# Mutating a nanobody against a Stenotrophomonas DUF3757 protein

A glutamate stood out in the binding site on the target, a DUF3757 domain-containing protein from Stenotrophomonas. It placed a negative charge beside strands lined with leucine, isoleucine and tyrosine.

Target sequence: MKYVHGLLLLCLSTGVAGTAAAQEEHCPSPGSIRALPHGLYLVDDPGSPRWLGIAQGGVGGAVTGFASGIVRPHADDETIGFLHGCSYHLQRGEILLKHEDGNDLVALKNLPAWERKKGLFGIVYHECTGPAQVCRFSR

Starting nanobody: EVQLVESGGGLVQAGGSLRLFCAASGFSILNYAVAWLRQAPGKRREWVALISTSGSGKYADSVKDRFTISRDNAKNTVSLQMNSLKPEDTAIYFCARVFSFYYDLWGQGTQVTVSS

Co-folded model of the target and the binder:
Amino acid sequence: MKYVHGLLLLCLSTGVAGTAAAQEEHCPSPGSIRALPHGLYLVDDPGSPRWLGIAQGGVGGAVTGFASGIVRPHADDETIGFLHGCSYHLQRGEILLKHEDGNDLVALKNLPAWERKKGLFGIVYHECTGPAQVCRFSR
Amino acid sequence: EVQLVESGGGLVQAGGSLRLFCAASGFSILNYAVAWLRQAPGKRREWVALISTSGSGKYADSVKDRFTISRDNAKNTVSLQMNSLKPEDTAIYFCARVFSFYYDLWGQGTQVTVSS
Repeated sequence: MKYVHGLLLLCLSTGVAGTAAAQEEHCPSPGSIRALPHGLYLVDDPGSPRWLGIAQGGVGGAVTGFASGIVRPHADDETIGFLHGCSYHLQRGEILLKHEDGNDLVALKNLPAWERKKGLFGIVYHECTGPAQVCRFSR
Repeated sequence: EVQLVESGGGLVQAGGSLRLFCAASGFSILNYAVAWLRQAPGKRREWVALISTSGSGKYADSVKDRFTISRDNAKNTVSLQMNSLKPEDTAIYFCARVFSFYYDLWGQGTQVTVSS
């Protein structure tokens, strides 16, 4: 009666699920990237978002290193932005890995690792040149 | 080694012409757009021109109709023909490889000086 309803309400009301909102991510390590046929690349680690990319500038080959993490500022707070992706060098060419879900809105973490830059047509972005594990952000 | 190297800069009188070259090595330009940017003393770097993978050129308003960007995929080069030069065109000119919306590889730059 009262105890069971109270326990269920407390369990539901604990909002313990809110702790998942603090999960910090980083760019995938080069070693976690799997090459697939036709110039496709995948990161599919348990408990993490899936990442996908397509080789540019050639056939691809092995991942030879991390290049950069890229976030585009969204609003007045430039520490908040859209995760554009994480880029890597290949034996031939480059890839940009993106979250399977698309560009997520993220908060930058490890702020000293991120540098404000301007791209094509003056598009402002933040770049982290690595290593991959220091290029951190959270949802 | 993946790199871009600019050349062809120099001193020229106003109204004159120069042709800049951007030579790529370690990768093929076939699959990349390439841009020219410039930086005058004490000013921010500004975009000048872009050539797409298909060879279409796009230009900043300040150089439109005076500058022509072109690519030679066989020679792995991009060039910038600069005509009717003005003292305001004096700058260090950089070529840059475009990846997505940003520049992921830069040349060292070449100085262009236009005297009046």

All structures and changes in binding were computed, and none was measured at the bench. Residues are numbered sequentially along each chain, not by an antibody scheme.

In the starting model, the binder's Arg97 formed a salt bridge with that glutamate, Glu94. Further along CDR3, Phe99, Phe101, Tyr102 and Tyr103 lay across the target's strands. CDR1 met target Gln56 and Gly57, while CDR2 Leu50 and framework Trp47 rested on target Leu120 and Phe121, respectively.

1. Mutating Tyr102 to Met in CDR3 increased predicted affinity. Methionine lay against target Ile70 and Tyr125, as the ring had, and binder Tyr32 gained a contact with target Glu94. A flexible, nonpolar chain may have fitted this patch more easily. The mutant became the best design so far.

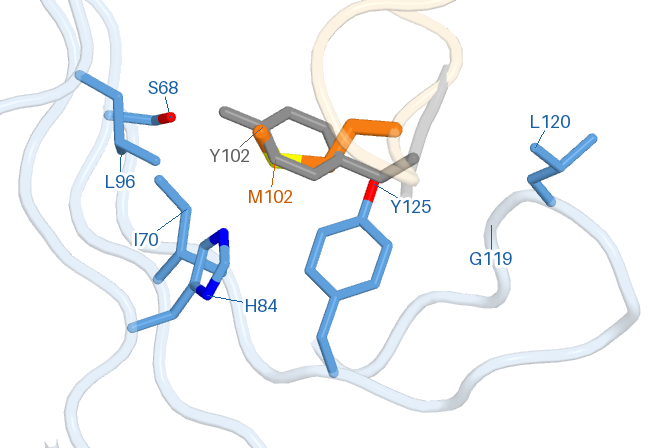
Tyr102 to Met near target Ile70 and Tyr125, with the old side chain gray, the new one orange and target residues blue. Only one of the repeated predictions is pictured each time, with dashes for its possible hydrogen bonds; the description keeps to bonds found in a majority of the models.

2. Lys58 to Leu in CDR2, together with Phe101 to His in CDR3, ranked far worse and was dropped. Lys58 had only grazed target Phe121, whereas Phe101 had nestled among target Ile70, Arg72, His84, Ile123 and Tyr125, its backbone hydrogen-bonded to that of Leu120. The mutant could not be placed reliably. A polar ring in that partly hydrophobic pocket seemed the likelier cause, but neither mutation was tested alone.

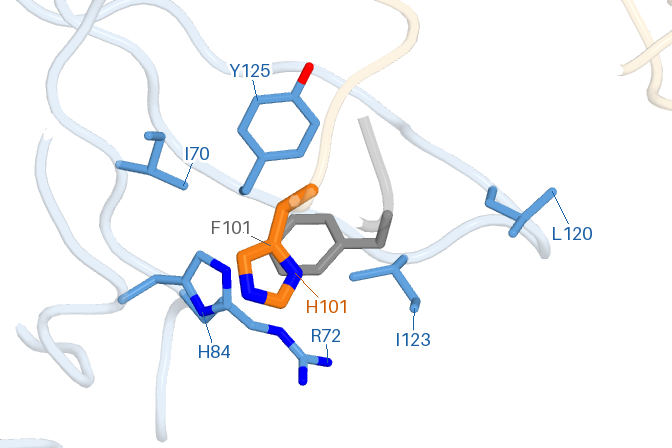
Phe101 to His, overlaid on the earlier pose among target Ile70, Arg72, His84, Ile123 and Tyr125.

3. The CDR3 pair Arg97 to Thr and Tyr103 to Glu gave a far poorer predicted binder, which was discarded. Arg97 had supplied the salt bridge to target Glu94, and Tyr103 had covered target Gly119 and Leu120. No dependable binding mode emerged. Losing the charge pair, the aromatic cover or both could have been responsible.

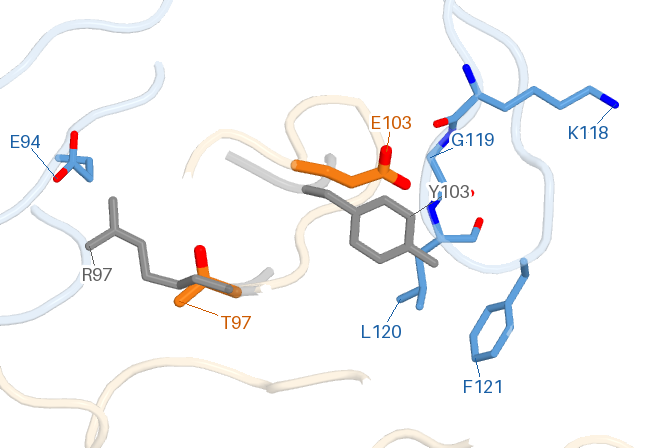
Arg97 to Thr and Tyr103 to Glu, superimposed on the earlier pose beside target Glu94, Gly119 and Leu120.

4. Arg97 to Gln with Tyr103 to Ala was strongly disfavored by the calculation and set aside. The binder's position was again uncertain. Glutamine is long and polar but has no charge to offer target Glu94, and alanine could cover little of target Leu120. The two effects could not be separated.

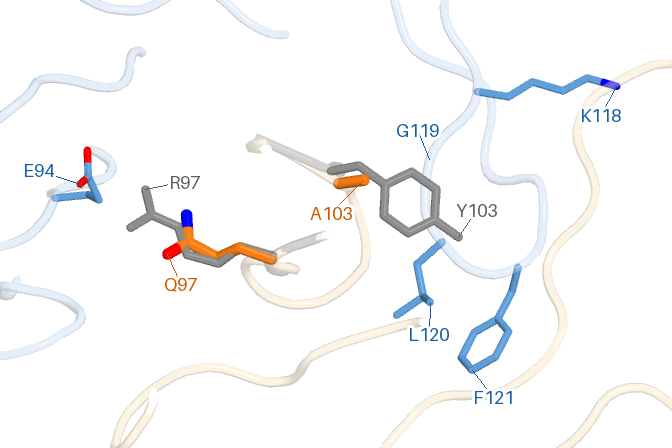
Arg97 to Gln and Tyr103 to Ala, placed on the earlier pose near target Glu94, Gly119 and Leu120.

5. For Asn31 to Thr in CDR1 plus Gly57 to Ala in CDR2, the predicted effect was positive. Threonine kept the asparagine's backbone hydrogen bond to target Gln56 and its contact with the target's own Gly57. Binder position 57 had no lasting contact before or after. The contacts did not explain the gain, and both mutations were carried forward.

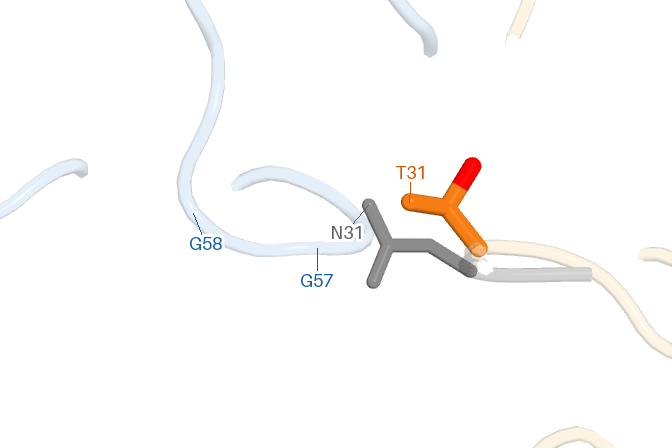
Asn31 to Thr beside target Gly57 and Gly58.

6. Changing Thr31 to Tyr left predicted affinity about the same. The hydrogen bond to target Gln56 persisted, as suits a bond made through the backbone, and the ring touched target Gly58 as well as Gly57. Elsewhere, binder Leu50 reached target Phe121 and binder Tyr32 lost target Glu94. The position appeared tolerant, and threonine stayed.

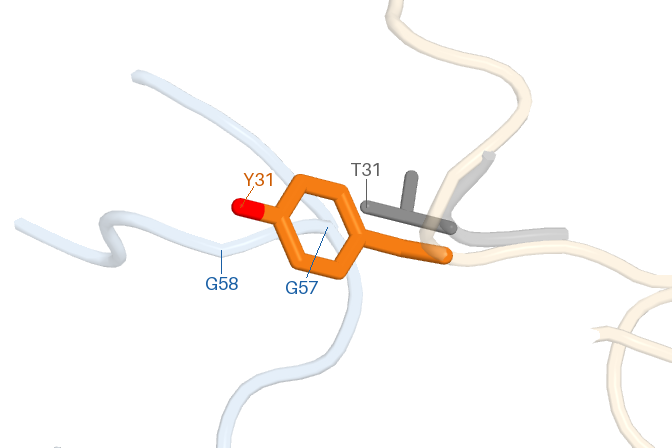
Thr31 to Tyr next to target Gly57 and Gly58.

7. With Phe99 to Val in CDR3, predicted affinity decreased sharply. Phenylalanine had spanned target Gln56, Glu94, Ile95 and Leu96, but valine reached only Gln56, and binder Tyr32 lost its contact with target Glu94. Valine is hydrophobic too, so the shortfall was probably one of size and shape. Phe99 was retained.

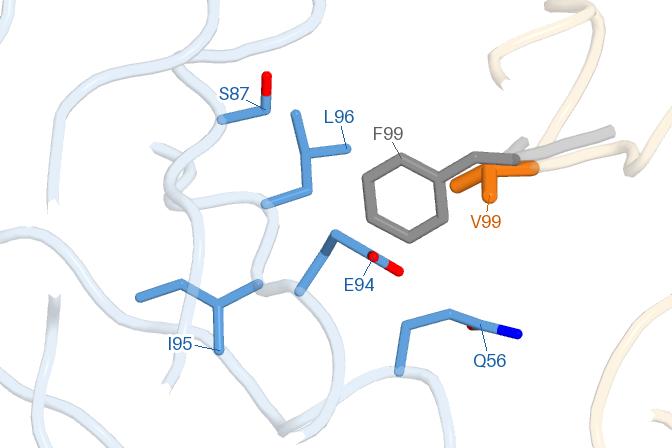
Phe99 to Val with target Gln56, Glu94, Ile95 and Leu96.

8. Val98 to Tyr, one position earlier in CDR3, ranked far below the best design so far. Valine had only brushed target Leu120, and the mutant found no convincing placement. So slight a contact explained little, although a bulky ring might have disturbed the loop's shape. Valine was kept.

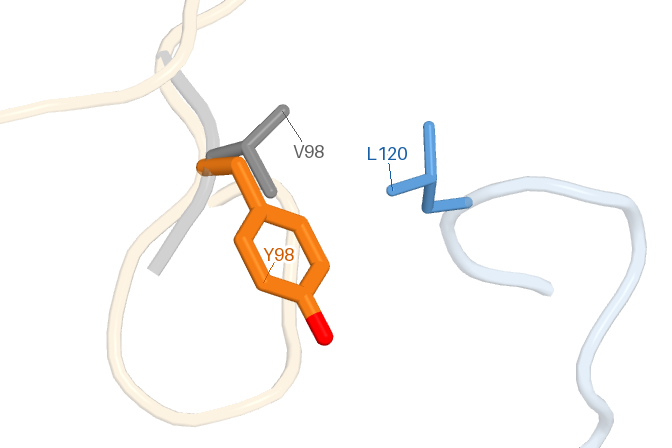
Val98 to Tyr, overlaid on the earlier pose near target Leu120.

9. Ser100 to Tyr in CDR3 made a poorer predicted binder. The serine's hydrogen bond to target His84 gave way to packing against target Leu96, and binder Tyr32 lost touch with target Gln56. The added nonpolar contact apparently did not repay those losses, and serine remained.

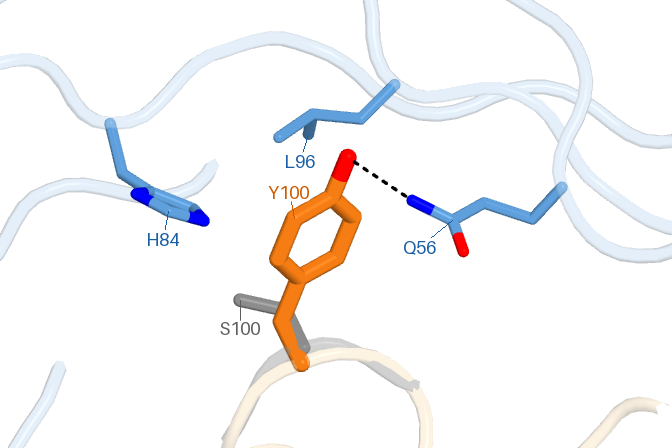
Ser100 to Tyr among target Gln56, His84 and Leu96.

10. Met102 to Ser had a large negative predicted effect. Methionine had lain on target Ile70 and Tyr125, and without it the complex was not modelled with confidence. A short, polar side chain probably left this hydrophobic patch uncovered. The mutation was not kept.

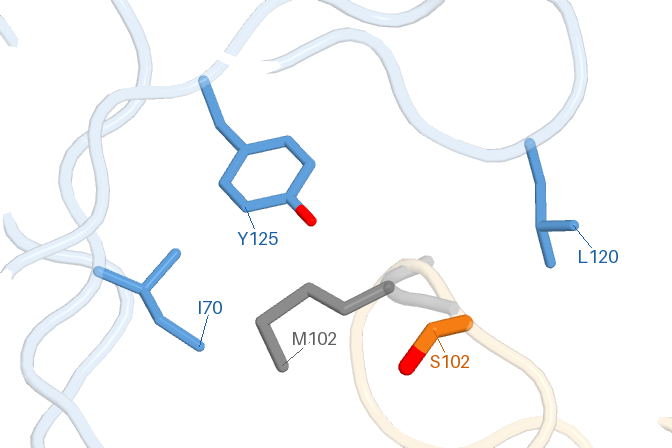
Met102 to Ser near target Ile70, Leu120 and Tyr125.

11. Tyr32 to Trp in CDR1 was favored by the calculation. In the best design so far, tyrosine had touched target Gln56 and Glu94, and tryptophan held both while also reaching target Gly57. Its broader ring plausibly covered more of the place where strand turns into loop. This mutant was carried forward.

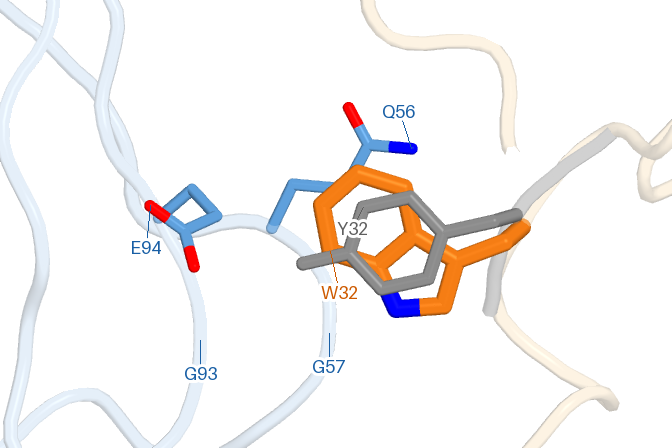
Tyr32 to Trp beside target Gln56, Gly57 and Glu94.

12. Mutating Trp32 to Gln decreased predicted affinity greatly. Glutamine did not maintain the ring's contacts with target Gln56, Gly57 and Glu94, and binder Thr31 lost its backbone hydrogen bond to target Gln56. This suggested that an aromatic ring here also helped seat the neighbouring backbone. Tryptophan stayed.

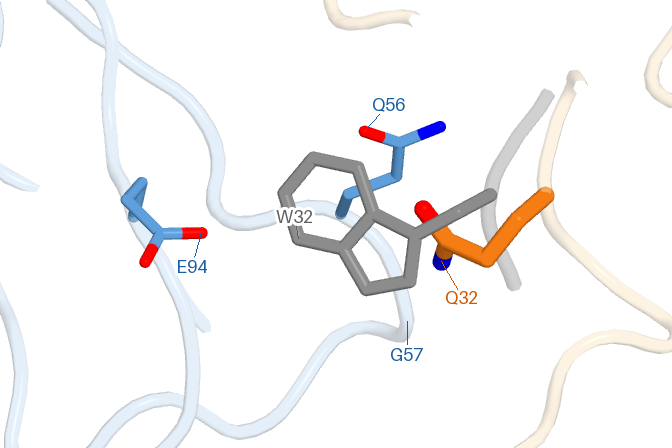
Trp32 to Gln with target Gln56, Gly57 and Glu94.

13. Leu50 to Tyr in CDR2, combined with Tyr103 to Glu in CDR3, ranked much worse and was dropped. Tyr50 kept target Leu120 and added Phe121, while Glu103 kept target Leu120 but lost Gly119. Binder Ala35 and Trp47 also gained contacts with target Leu120, as did binder Lys58 with target Phe121. A charge against leucine may have outweighed this extra packing, though neither mutation was isolated.

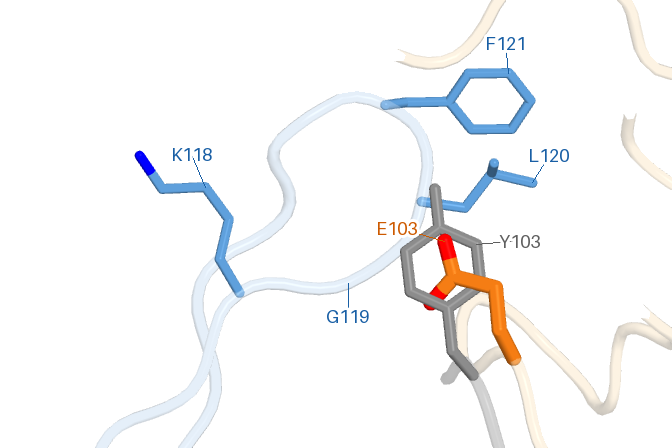
Tyr103 to Glu near target Lys118, Gly119, Leu120 and Phe121.

14. Tyr103 to Val, made alone, was heavily disfavored by the calculation. Valine held neither target Gly119 nor Leu120, and that leucine now touched binder Val98 and no longer Leu50. Hydrophobicity without the ring's reach seemed insufficient, in line with the earlier double mutants at this position. Tyrosine was retained.

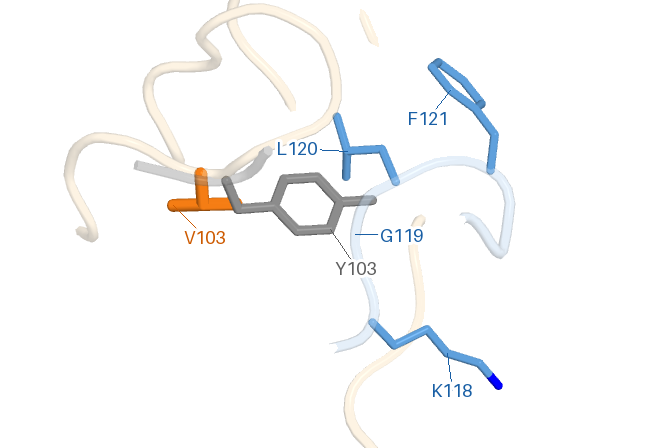
Tyr103 to Val alongside target Lys118, Gly119, Leu120 and Phe121.

15. For Asp104 to Tyr in CDR3, the predicted effect was negative. Aspartate had sat near target Glu94, which is also negatively charged. Tyrosine removed that repulsion, hydrogen-bonded to target Ser68 and Ser87, and leaned on the latter. These seemingly helpful contacts did not account for the result, and aspartate stayed.

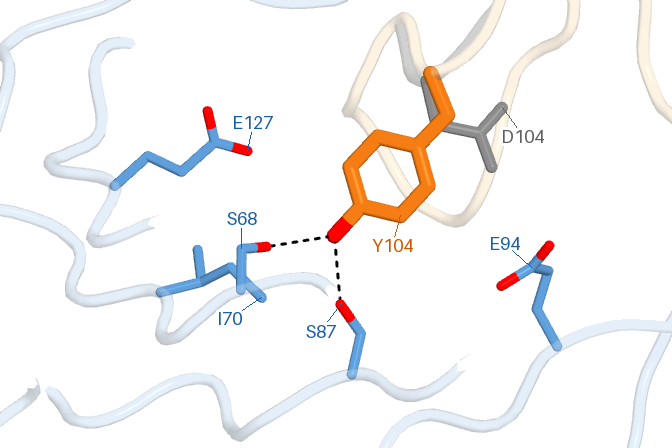
Asp104 to Tyr among target Ser68, Ser87 and Glu94.

16. Met102 to His produced a much poorer predicted binder and was discarded. Histidine still touched target Ile70 and Tyr125, so its partners offered no explanation. Polarity might: methionine had ranked above tyrosine, while the more polar serine and histidine both fell far below methionine.

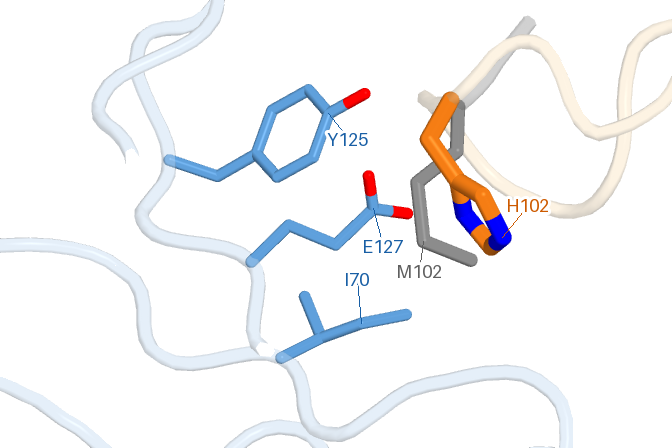
Met102 to His near target Ile70, Tyr125 and Glu127.

17. With Arg97 to Met, predicted affinity decreased steeply. Methionine is long but cannot form the salt bridge to target Glu94, and the mutant had no reliable position on the target. This single mutation showed that Arg97 mattered to the prediction by itself, most likely through its charge. Arginine was kept.

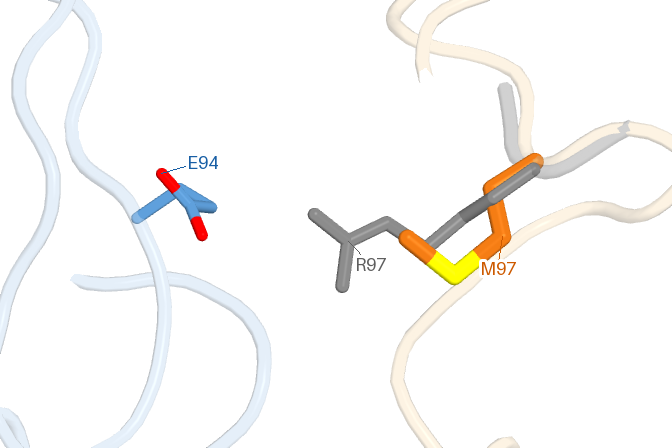
Arg97 to Met, superimposed on the earlier pose beside target Glu94.

The best design overall was mutant 11, which carried Asn31 to Thr, Tyr32 to Trp, Gly57 to Ala and Tyr102 to Met. It ranked far better than the starting nanobody, and its interface was predicted with confidence.

Final nanobody: EVQLVESGGGLVQAGGSLRLFCAASGFSILTWAVAWLRQAPGKRREWVALISTSGSAKYADSVKDRFTISRDNAKNTVSLQMNSLKPEDTAIYFCARVFSFMYDLWGQGTQVTVSS

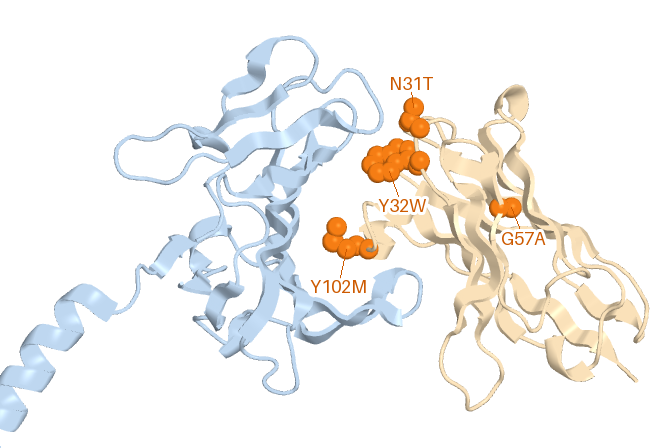
The whole final complex, with the target pale blue, the binder pale orange and side chains that differ from the start as orange spheres.

Against this target, the predictions favored an interface carried mainly by CDR3: arginine at 97 opposite target Glu94, large aromatic rings at 99 and 103, and a flexible, nonpolar methionine at 102 against target Ile70 and Tyr125. Phe101 probably belonged with these, although it was changed only in a double mutant. In CDR1 they favored a broad ring at 32, with tryptophan the best of those tried, while position 31 bonded through its backbone and accepted different side chains.

The predictions disfavored removing the charge at 97, shrinking the rings at 99 or 103, and placing small or polar side chains such as glutamine at 32 or serine and histidine at 102. They also preferred the compact Val98, Ser100 and Asp104 to tyrosine, even where the larger residue made new contacts.